The target was a predicted secreted protein from Kriegella aquimaris, possibly a single domain of it: MGTLYFLNVEYTEKDSGKTIVLETVPFEFAVKLDENSTTGYLWEIAALPDHIKLVKKDLVLPKSRMAGATNSRIFEFSVKEKVAGRLGLNNCRPWDNNDIVDSFVLDFAIN

The starting antibody Fv, numbered sequentially along each chain: VH: DVQLQESGPSLVKPSQTLSLTCSVTGDSISKRNWSWIRKFPGNRLEYMGYVNNFGITYYNPSLKSRISITRDTSKNQYYLDLNSVTTEDTATYYCANNSKGYWGQGTLVTVSA VL: DIVLTQSPATLSVTPGNSVSLSCRASQSVKIGLHWYQQKSHESPRLLIKAKEPRRSGIPSRFSGSGSGTDFTLSINSVETEDFGMYFCQQSKSNPDTFGGGTKLEIK

Modelled complex:
Amino acid sequence: MGTLYFLNVEYTEKDSGKTIVLETVPFEFAVKLDENSTTGYLWEIAALPDHIKLVKKDLVLPKSRMAGATNSRIFEFSVKEKVAGRLGLNNCRPWDNNDIVDSFVLDFAIN
Amino acid sequence: DVQLQESGPSLVKPSQTLSLTCSVTGDSISKRNWSWIRKFPGNRLEYMGYVNNFGITYYNPSLKSRISITRDTSKNQYYLDLNSVTTEDTATYYCANNSKGYWGQGTLVTVSA
Amino acid sequence: DIVLTQSPATLSVTPGNSVSLSCRASQSVKIGLHWYQQKSHESPRLLIKAKEPRRSGIPSRFSGSGSGTDFTLSINSVETEDFGMYFCQQSKSNPDTFGGGTKLEIK
Repeated sequence: MGTLYFLNVEYTEKDSGKTIVLETVPFEFAVKLDENSTTGYLWEIAALPDHIKLVKKDLVLPKSRMAGATNSRIFEFSVKEKVAGRLGLNNCRPWDNNDIVDSFVLDFAIN
Repeated sequence: DVQLQESGPSLVKPSQTLSLTCSVTGDSISKRNWSWIRKFPGNRLEYMGYVNNFGITYYNPSLKSRISITRDTSKNQYYLDLNSVTTEDTATYYCANNSKGYWGQGTLVTVSA
Repeated sequence: DIVLTQSPATLSVTPGNSVSLSCRASQSVKIGLHWYQQKSHESPRLLIKAKEPRRSGIPSRFSGSGSGTDFTLSINSVETEDFGMYFCQQSKSNPDTFGGGTKLEIK
């Protein structure tokens, strides 16, 4: 029986720099990153390999409305063909994309 | 303590390629976006393009068919190639990360027969 | 492209007086407007970046205001080292664009 890759794999800041080896496709995953709305820095896709498609981009508000709580930015991706390349995201201001304060990277490899 | 330094020819003939190097010290070019900006006679500034921290480029549409920006992370350098120059490309060329306020000293390139 | 129009083109001032330099955008840049100073034979110097605190080493007499399409750089009590060119720059929309500049000169 063929297994469909609809598993909800979620990567966070701790996973930045990992190499993801695509054993099978389709592969779906999310990247969830803290986003401090009070600073105006937003996560943006800055490098997107061929055959990786952004399916959804959402903002998840914190459950607590306490001061200092941050939002989570979620990017959902779908990969339908094996691919090698770098998925890169930058935390930058919408009025100055050269003002980067943080980055996230996943390296995709074909064994 | 970040420093940027442009290098390359000061005189280029029409129809040739203008090629410049920016050498960066005090920061890794793989961590930021790096730009080329030029200033024409008469004080007009033009943003030419950048290479981002992942090596992806953006070019001003006015230059898109003629411009190439590349980098060599092992040398901590990035480069400008501007093809098919004319006398209207005479300008002072700066390498920069303008959002951080890092600018080279600028290099005057004259395009003349 | 977003066009930035700076006025006046030249501003003559006696040291000690205060001045305001205007930058108007052809469409809203929200808060994505920055100010540079450039003296003869020098590279541009970033004075004020959007709504961020004044850059390190920039005298407190410089301040920026405005949002949307109308922006002002204010210089309280101009000093002799302040003479030179001032440019605004927007980074809201690619390509980044610069204003034509205001020359601040001694009266």

Every structure and binding outcome here was computed, and none was measured.

## Variant 1

Heavy-chain Phe54Ser + light-chain His34Lys made the modelled interaction far weaker, leaving no reliable bound structure. Phe54, in CDR-H2, had lain against target Ala46, Ala47, Arg86, Gly88, Leu89, Asn90 and Val105, mostly strand residues. Small side chains on a strand leave room for a flat ring, which serine cannot replace. His34 had only grazed target Asp96, so the lost ring was the likelier cause.

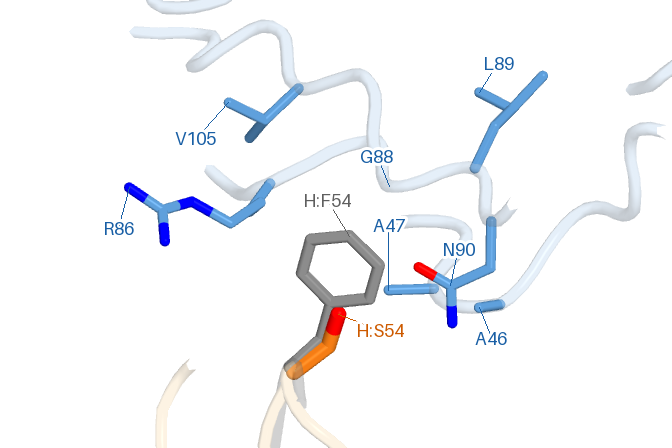
Heavy-chain Phe54Ser overlaid on the earlier pose near target Ala46, Gly88 and Val105, with the old side chain gray, the new one orange and the target blue. Only one of the repeated predictions is pictured each time, with dashes for its possible hydrogen bonds; some don't hold up in repeat predictions, and the text doesn't count them.

## Variant 2

With heavy-chain Phe54Leu + light-chain Ile31Pro, predicted affinity was far lower and the complex could not be placed with confidence. Leucine is hydrophobic but lacks a broad aromatic face. Proline replaced a CDR-L1 residue resting on target Trp95 and may also have distorted that loop.

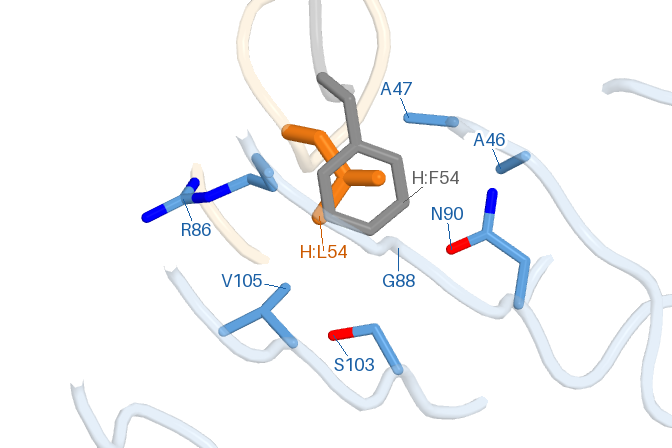
Heavy-chain Phe54Leu near target Ala46, Ala47 and Val105.

## Variant 3

Heavy-chain Asn33Arg + Ser35Gln weakened the modelled interaction. Arg33, in CDR-H1, kept the original packing and hydrogen bond with target Asn98 and also reached target Asn97. Gln35 and heavy-chain Asn98 each gained a hydrogen bond to target Asn98. These added contacts did not explain the decline.

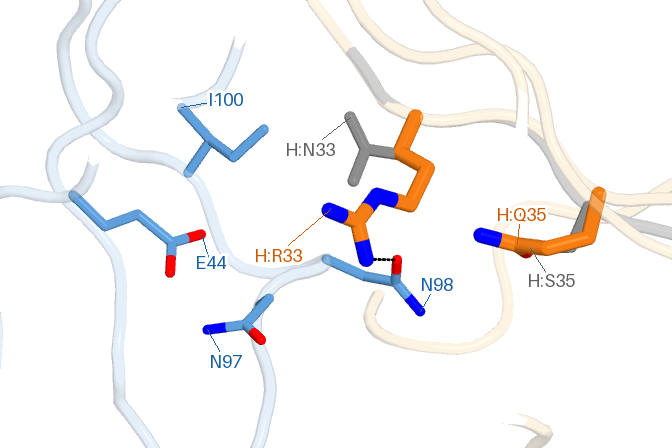
Heavy-chain Asn33Arg + Ser35Gln near target Asn97, Asn98 and Ile100.

## Variant 4

Light-chain Ile31Lys + Arg55Met raised predicted affinity, and this variant became the incumbent, the best design so far and the base for further mutations. Lys31 lay against target Trp95 as isoleucine had, a role that suits lysine's long hydrocarbon stem. Position 55 had no consistent target contact with either residue. Heavy-chain Asn33 gained a hydrogen bond to the backbone of target Asn97, but neither mutation could be credited individually.

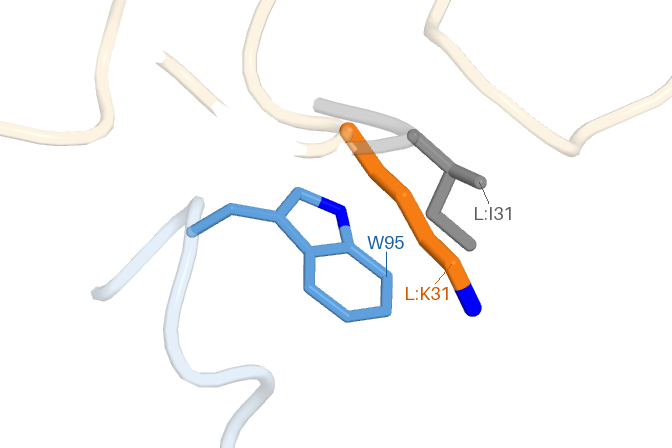
Light-chain Ile31Lys beside target Trp95.

## Variant 5

Predicted affinity fell with heavy-chain Tyr58Phe + light-chain Gly32Val. Position 58 lost its marginal contact with target Ala46, while valine, like glycine, only brushed target Trp95. Light-chain Lys51 took over from Lys31 against that tryptophan, and heavy-chain Phe54 picked up target Asn90. A branched residue in place of glycine may have shifted CDR-L1 unfavorably.

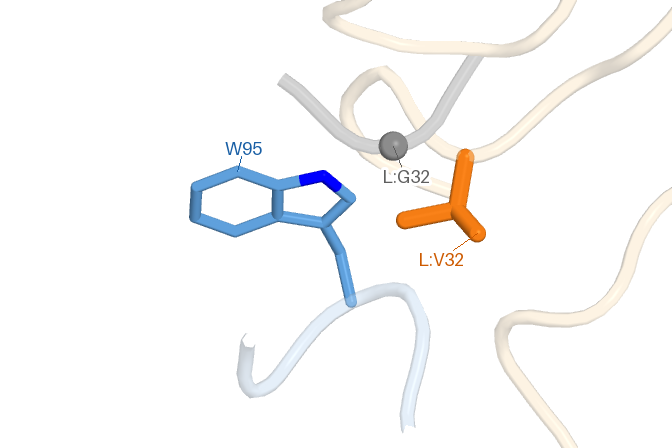
Light-chain Gly32Val beside target Trp95.

## Variant 6

Heavy-chain Asn53Gly + Phe54Glu gave a far weaker modelled interaction, with no dependable pose. Asn53 had hydrogen-bonded to target Asn90 and Ser103, which glycine has no side chain to do. Glutamate offered a charge where the ring had covered largely nonpolar residues.

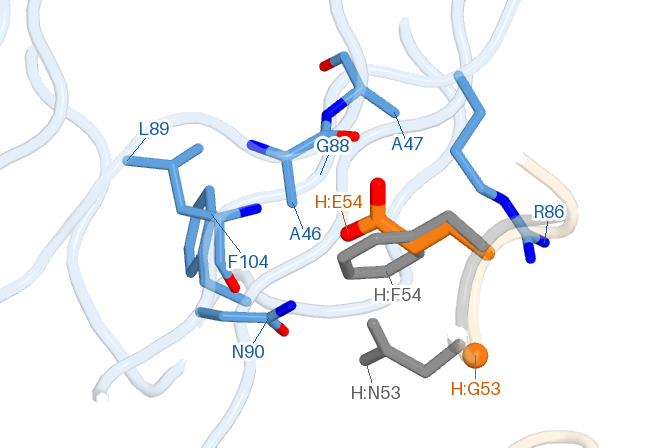
Heavy-chain Asn53Gly + Phe54Glu overlaid on the earlier pose near target Ala46, Leu89 and Asn90.

## Variant 7

For heavy-chain Phe54Leu + light-chain Lys31Ile, predicted affinity was far below the incumbent's, and the docking was uncertain. Isoleucine at 31 had packed on target Trp95 in the starting design, so restoring it was unlikely to cause such a loss. That pointed to leucine being a poor substitute for the ring.

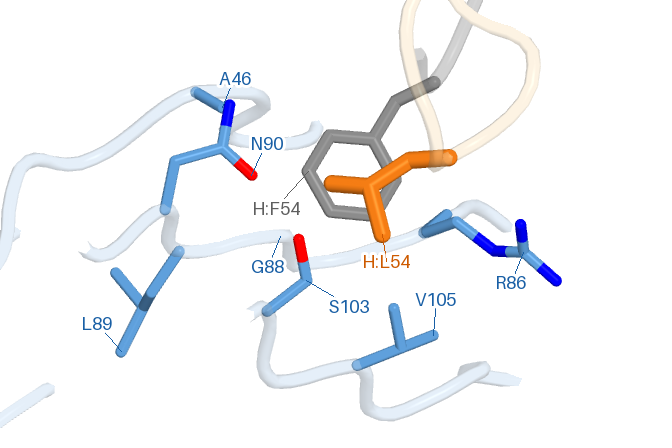
Heavy-chain Phe54Leu near target Gly88, Leu89 and Val105.

## Variant 8

Heavy-chain Asn53Trp + Ser99Arg left the modelled interaction much weaker and without a trustworthy structure. Phe54 remained, but a bulky ring replaced the amide that had bonded to target Asn90 and Ser103. Ser99, in CDR-H3, had sat against target Asn98, where arginine may have been too large despite the acidic residues nearby.

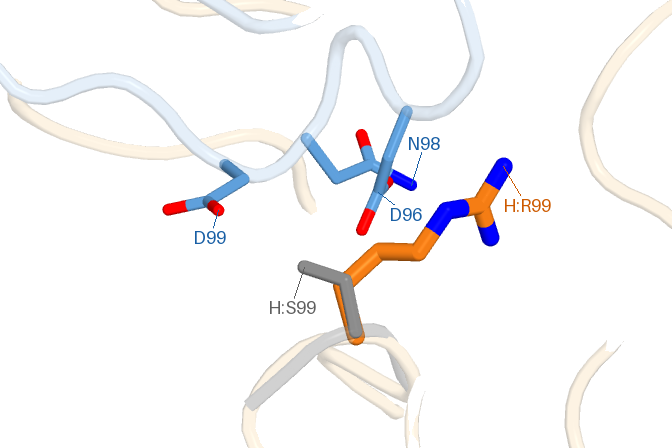
Heavy-chain Ser99Arg overlaid on the earlier pose near target Asp96, Asn98 and Asp99.

## Variant 9

Predicted affinity dropped sharply with heavy-chain Asn53Arg + Phe54Ser, and no credible complex emerged. Arginine can donate hydrogen bonds, but was probably too long to reproduce those of asparagine to target Asn90 and Ser103. Serine again removed the ring from the strand surface.

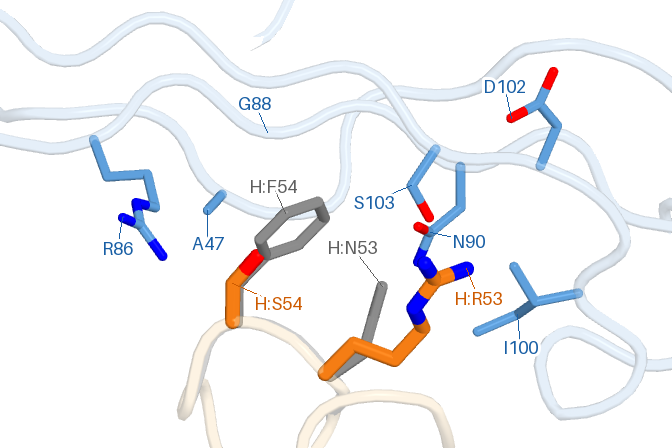
Heavy-chain Asn53Arg + Phe54Ser overlaid on the earlier pose near target Gly88, Asn90 and Ser103.

## Variant 10

Heavy-chain Phe54Trp + Asn98Ala greatly weakened the modelled interaction, leaving the pose unresolved. Heavy-chain Asn98 had made only glancing contact with target Asn98, so suspicion fell on position 54. Tryptophan is aromatic, but its larger ring may not have fitted the patch around target Gly88.

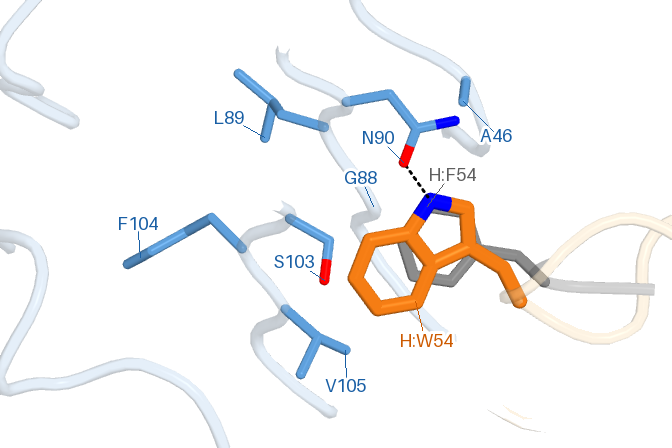
Heavy-chain Phe54Trp near target Ala46, Gly88 and Val105.

## Variant 11

With heavy-chain Asn53Asp + Tyr58His, predicted affinity was much lower and no bound arrangement was convincing. Aspartate has nearly the shape of asparagine, but carries a charge and lacks its hydrogen-bond donor, which may have mattered to target Asn90 and Ser103. Tyr58 was peripheral, though its replacement could have contributed.

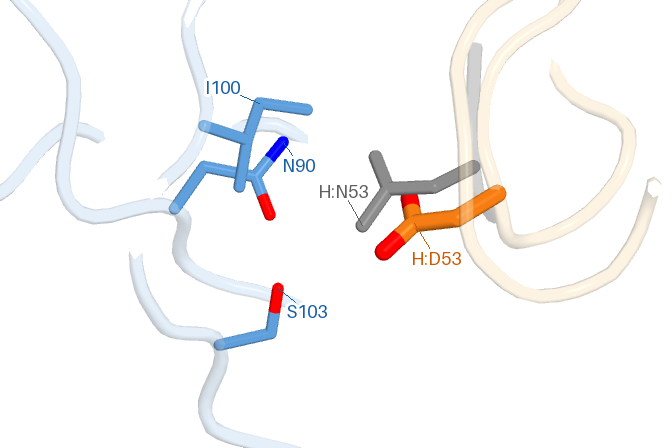
Heavy-chain Asn53Asp overlaid on the earlier pose near target Asn90 and Ser103.

## Variant 12

Heavy-chain Tyr50Val + light-chain Lys49Arg left predicted affinity essentially unchanged, and the incumbent stayed. Valine gave up faint contacts with target Asn97 and Asn98. At framework position 49, the salt bridge moved from target Asp96 to Asp99, while heavy-chain Lys100 lost its own bridge to Asp99. Light-chain Ser91 switched its hydrogen bond from the target Trp95 backbone to Asp96. This loop apparently accepted several polar arrangements.

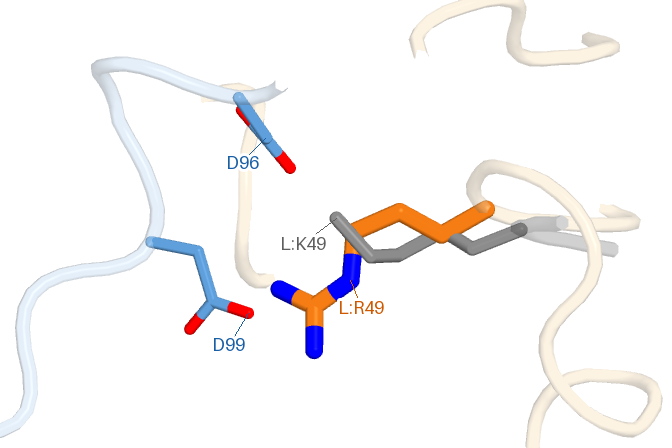
Light-chain Lys49Arg near target Asp96 and Asp99.

## Variant 13

The modelled interaction grew stronger with light-chain Ser91Val + Lys92Leu, and the CDR-L3 pair joined the incumbent. Val91 traded a hydrogen bond to the target Trp95 backbone for packing against Asp96. Leu92 settled on Trp95, which lysine had scarcely touched. Salt bridges from light-chain Lys49 to target Asp96 and heavy-chain Lys100 to target Asp99 were lost, suggesting that nonpolar packing here outweighed them.

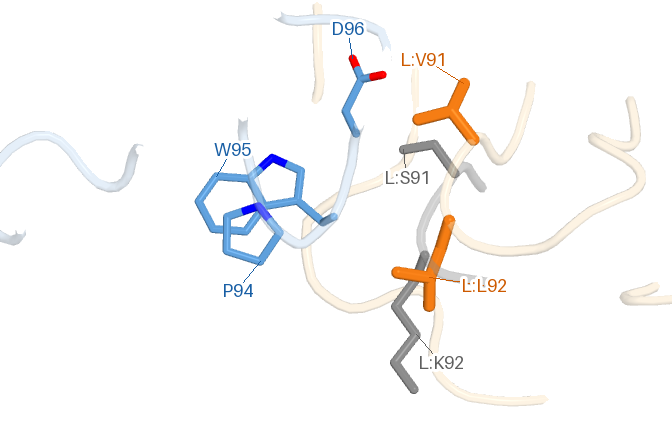
Light-chain Ser91Val + Lys92Leu near target Pro94, Trp95 and Asp96.

## Variant 14

Heavy-chain Phe54Trp + Ser99Ala made predicted affinity far lower, with no well-defined complex. Ser99 had packed on target Asn98 and hydrogen-bonded to its backbone, and alanine lacks the hydroxyl. Tryptophan at 54 had now accompanied a large loss with two different partners, again suggesting a poor fit.

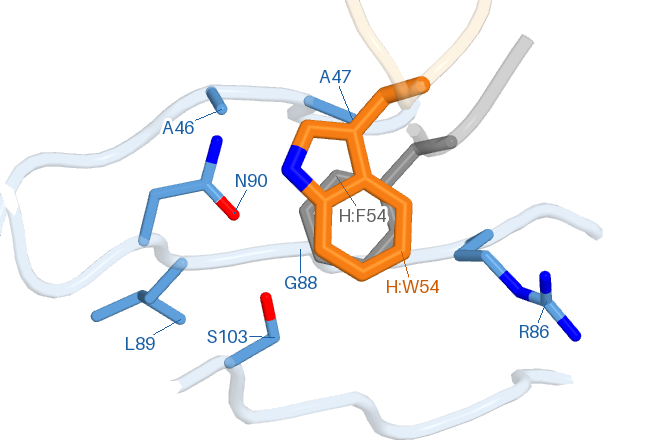
Heavy-chain Phe54Trp near target Ala47, Arg86 and Gly88.

## Variant 15

Heavy-chain Asn33Tyr + Asn98Thr strengthened the modelled interaction, and both were kept. Tyr33 gave up the hydrogen bond to target Asn98 but spread across target Asn97, Asn98 and Ile100. Thr98 remained as marginal as its predecessor. The ring's broader packing was the likelier source of the gain, although it was never tested alone.

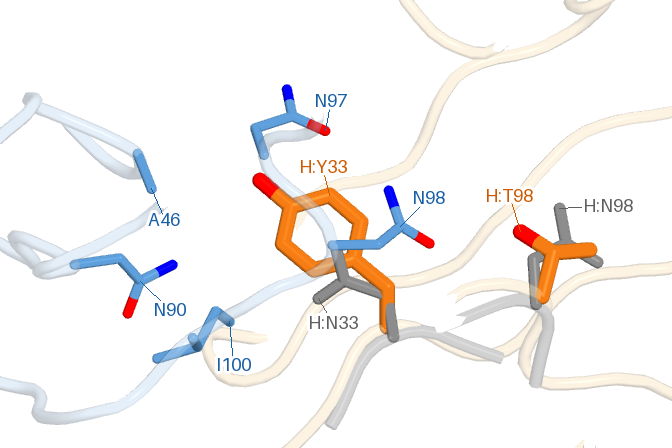
Heavy-chain Asn33Tyr + Asn98Thr near target Asn97, Asn98 and Ile100.

## What the predictions favor

Variant 15 was the best overall, with a confidently modelled interface and far higher predicted affinity than the start. It carried heavy-chain Asn33Tyr + Asn98Thr and light-chain Ile31Lys + Arg55Met + Ser91Val + Lys92Leu.

Its sequence: VH: DVQLQESGPSLVKPSQTLSLTCSVTGDSISKRYWSWIRKFPGNRLEYMGYVNNFGITYYNPSLKSRISITRDTSKNQYYLDLNSVTTEDTATYYCANTSKGYWGQGTLVTVSA VL: DIVLTQSPATLSVTPGNSVSLSCRASQSVKKGLHWYQQKSHESPRLLIKAKEPRMSGIPSRFSGSGSGTDFTLSINSVETEDFGMYFCQQVLSNPDTFGGGTKLEIK

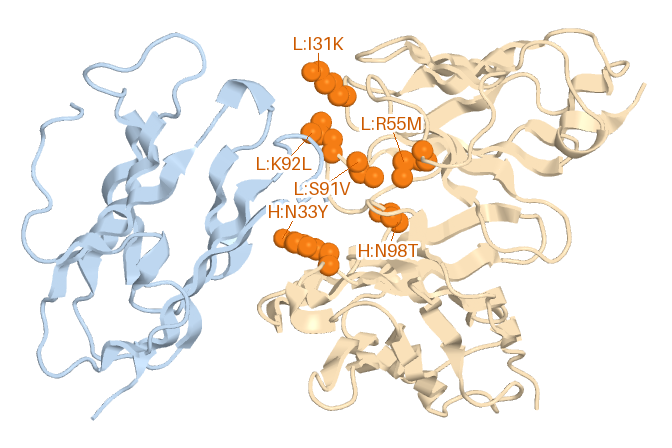
The final complex, with the target pale blue, the binder pale orange and side chains that differ from the start as orange spheres.

On the target's strands, the predictions favored phenylalanine at heavy-chain 54, over Ala46, Gly88 and Val105, and asparagine at heavy-chain 53, bonding to Asn90 and Ser103. Every variant that replaced either was predicted to be far weaker, though each carried a second mutation.

On the target's loop from Arg93 to Ile100, they favored packing: tyrosine at heavy-chain 33, small serine at heavy-chain 99, valine at light-chain 91, and light-chain Leu92 and Lys31 against target Trp95. Light-chain Lys49 and Glu52 supplied complementary charges for target Asp99 and Arg93.

The changes to avoid were smaller, larger or charged substitutes at heavy-chain 53 and 54, and possibly added bulk at light-chain 32. Extra hydrogen bonds to the loop did not by themselves ensure higher predicted affinity.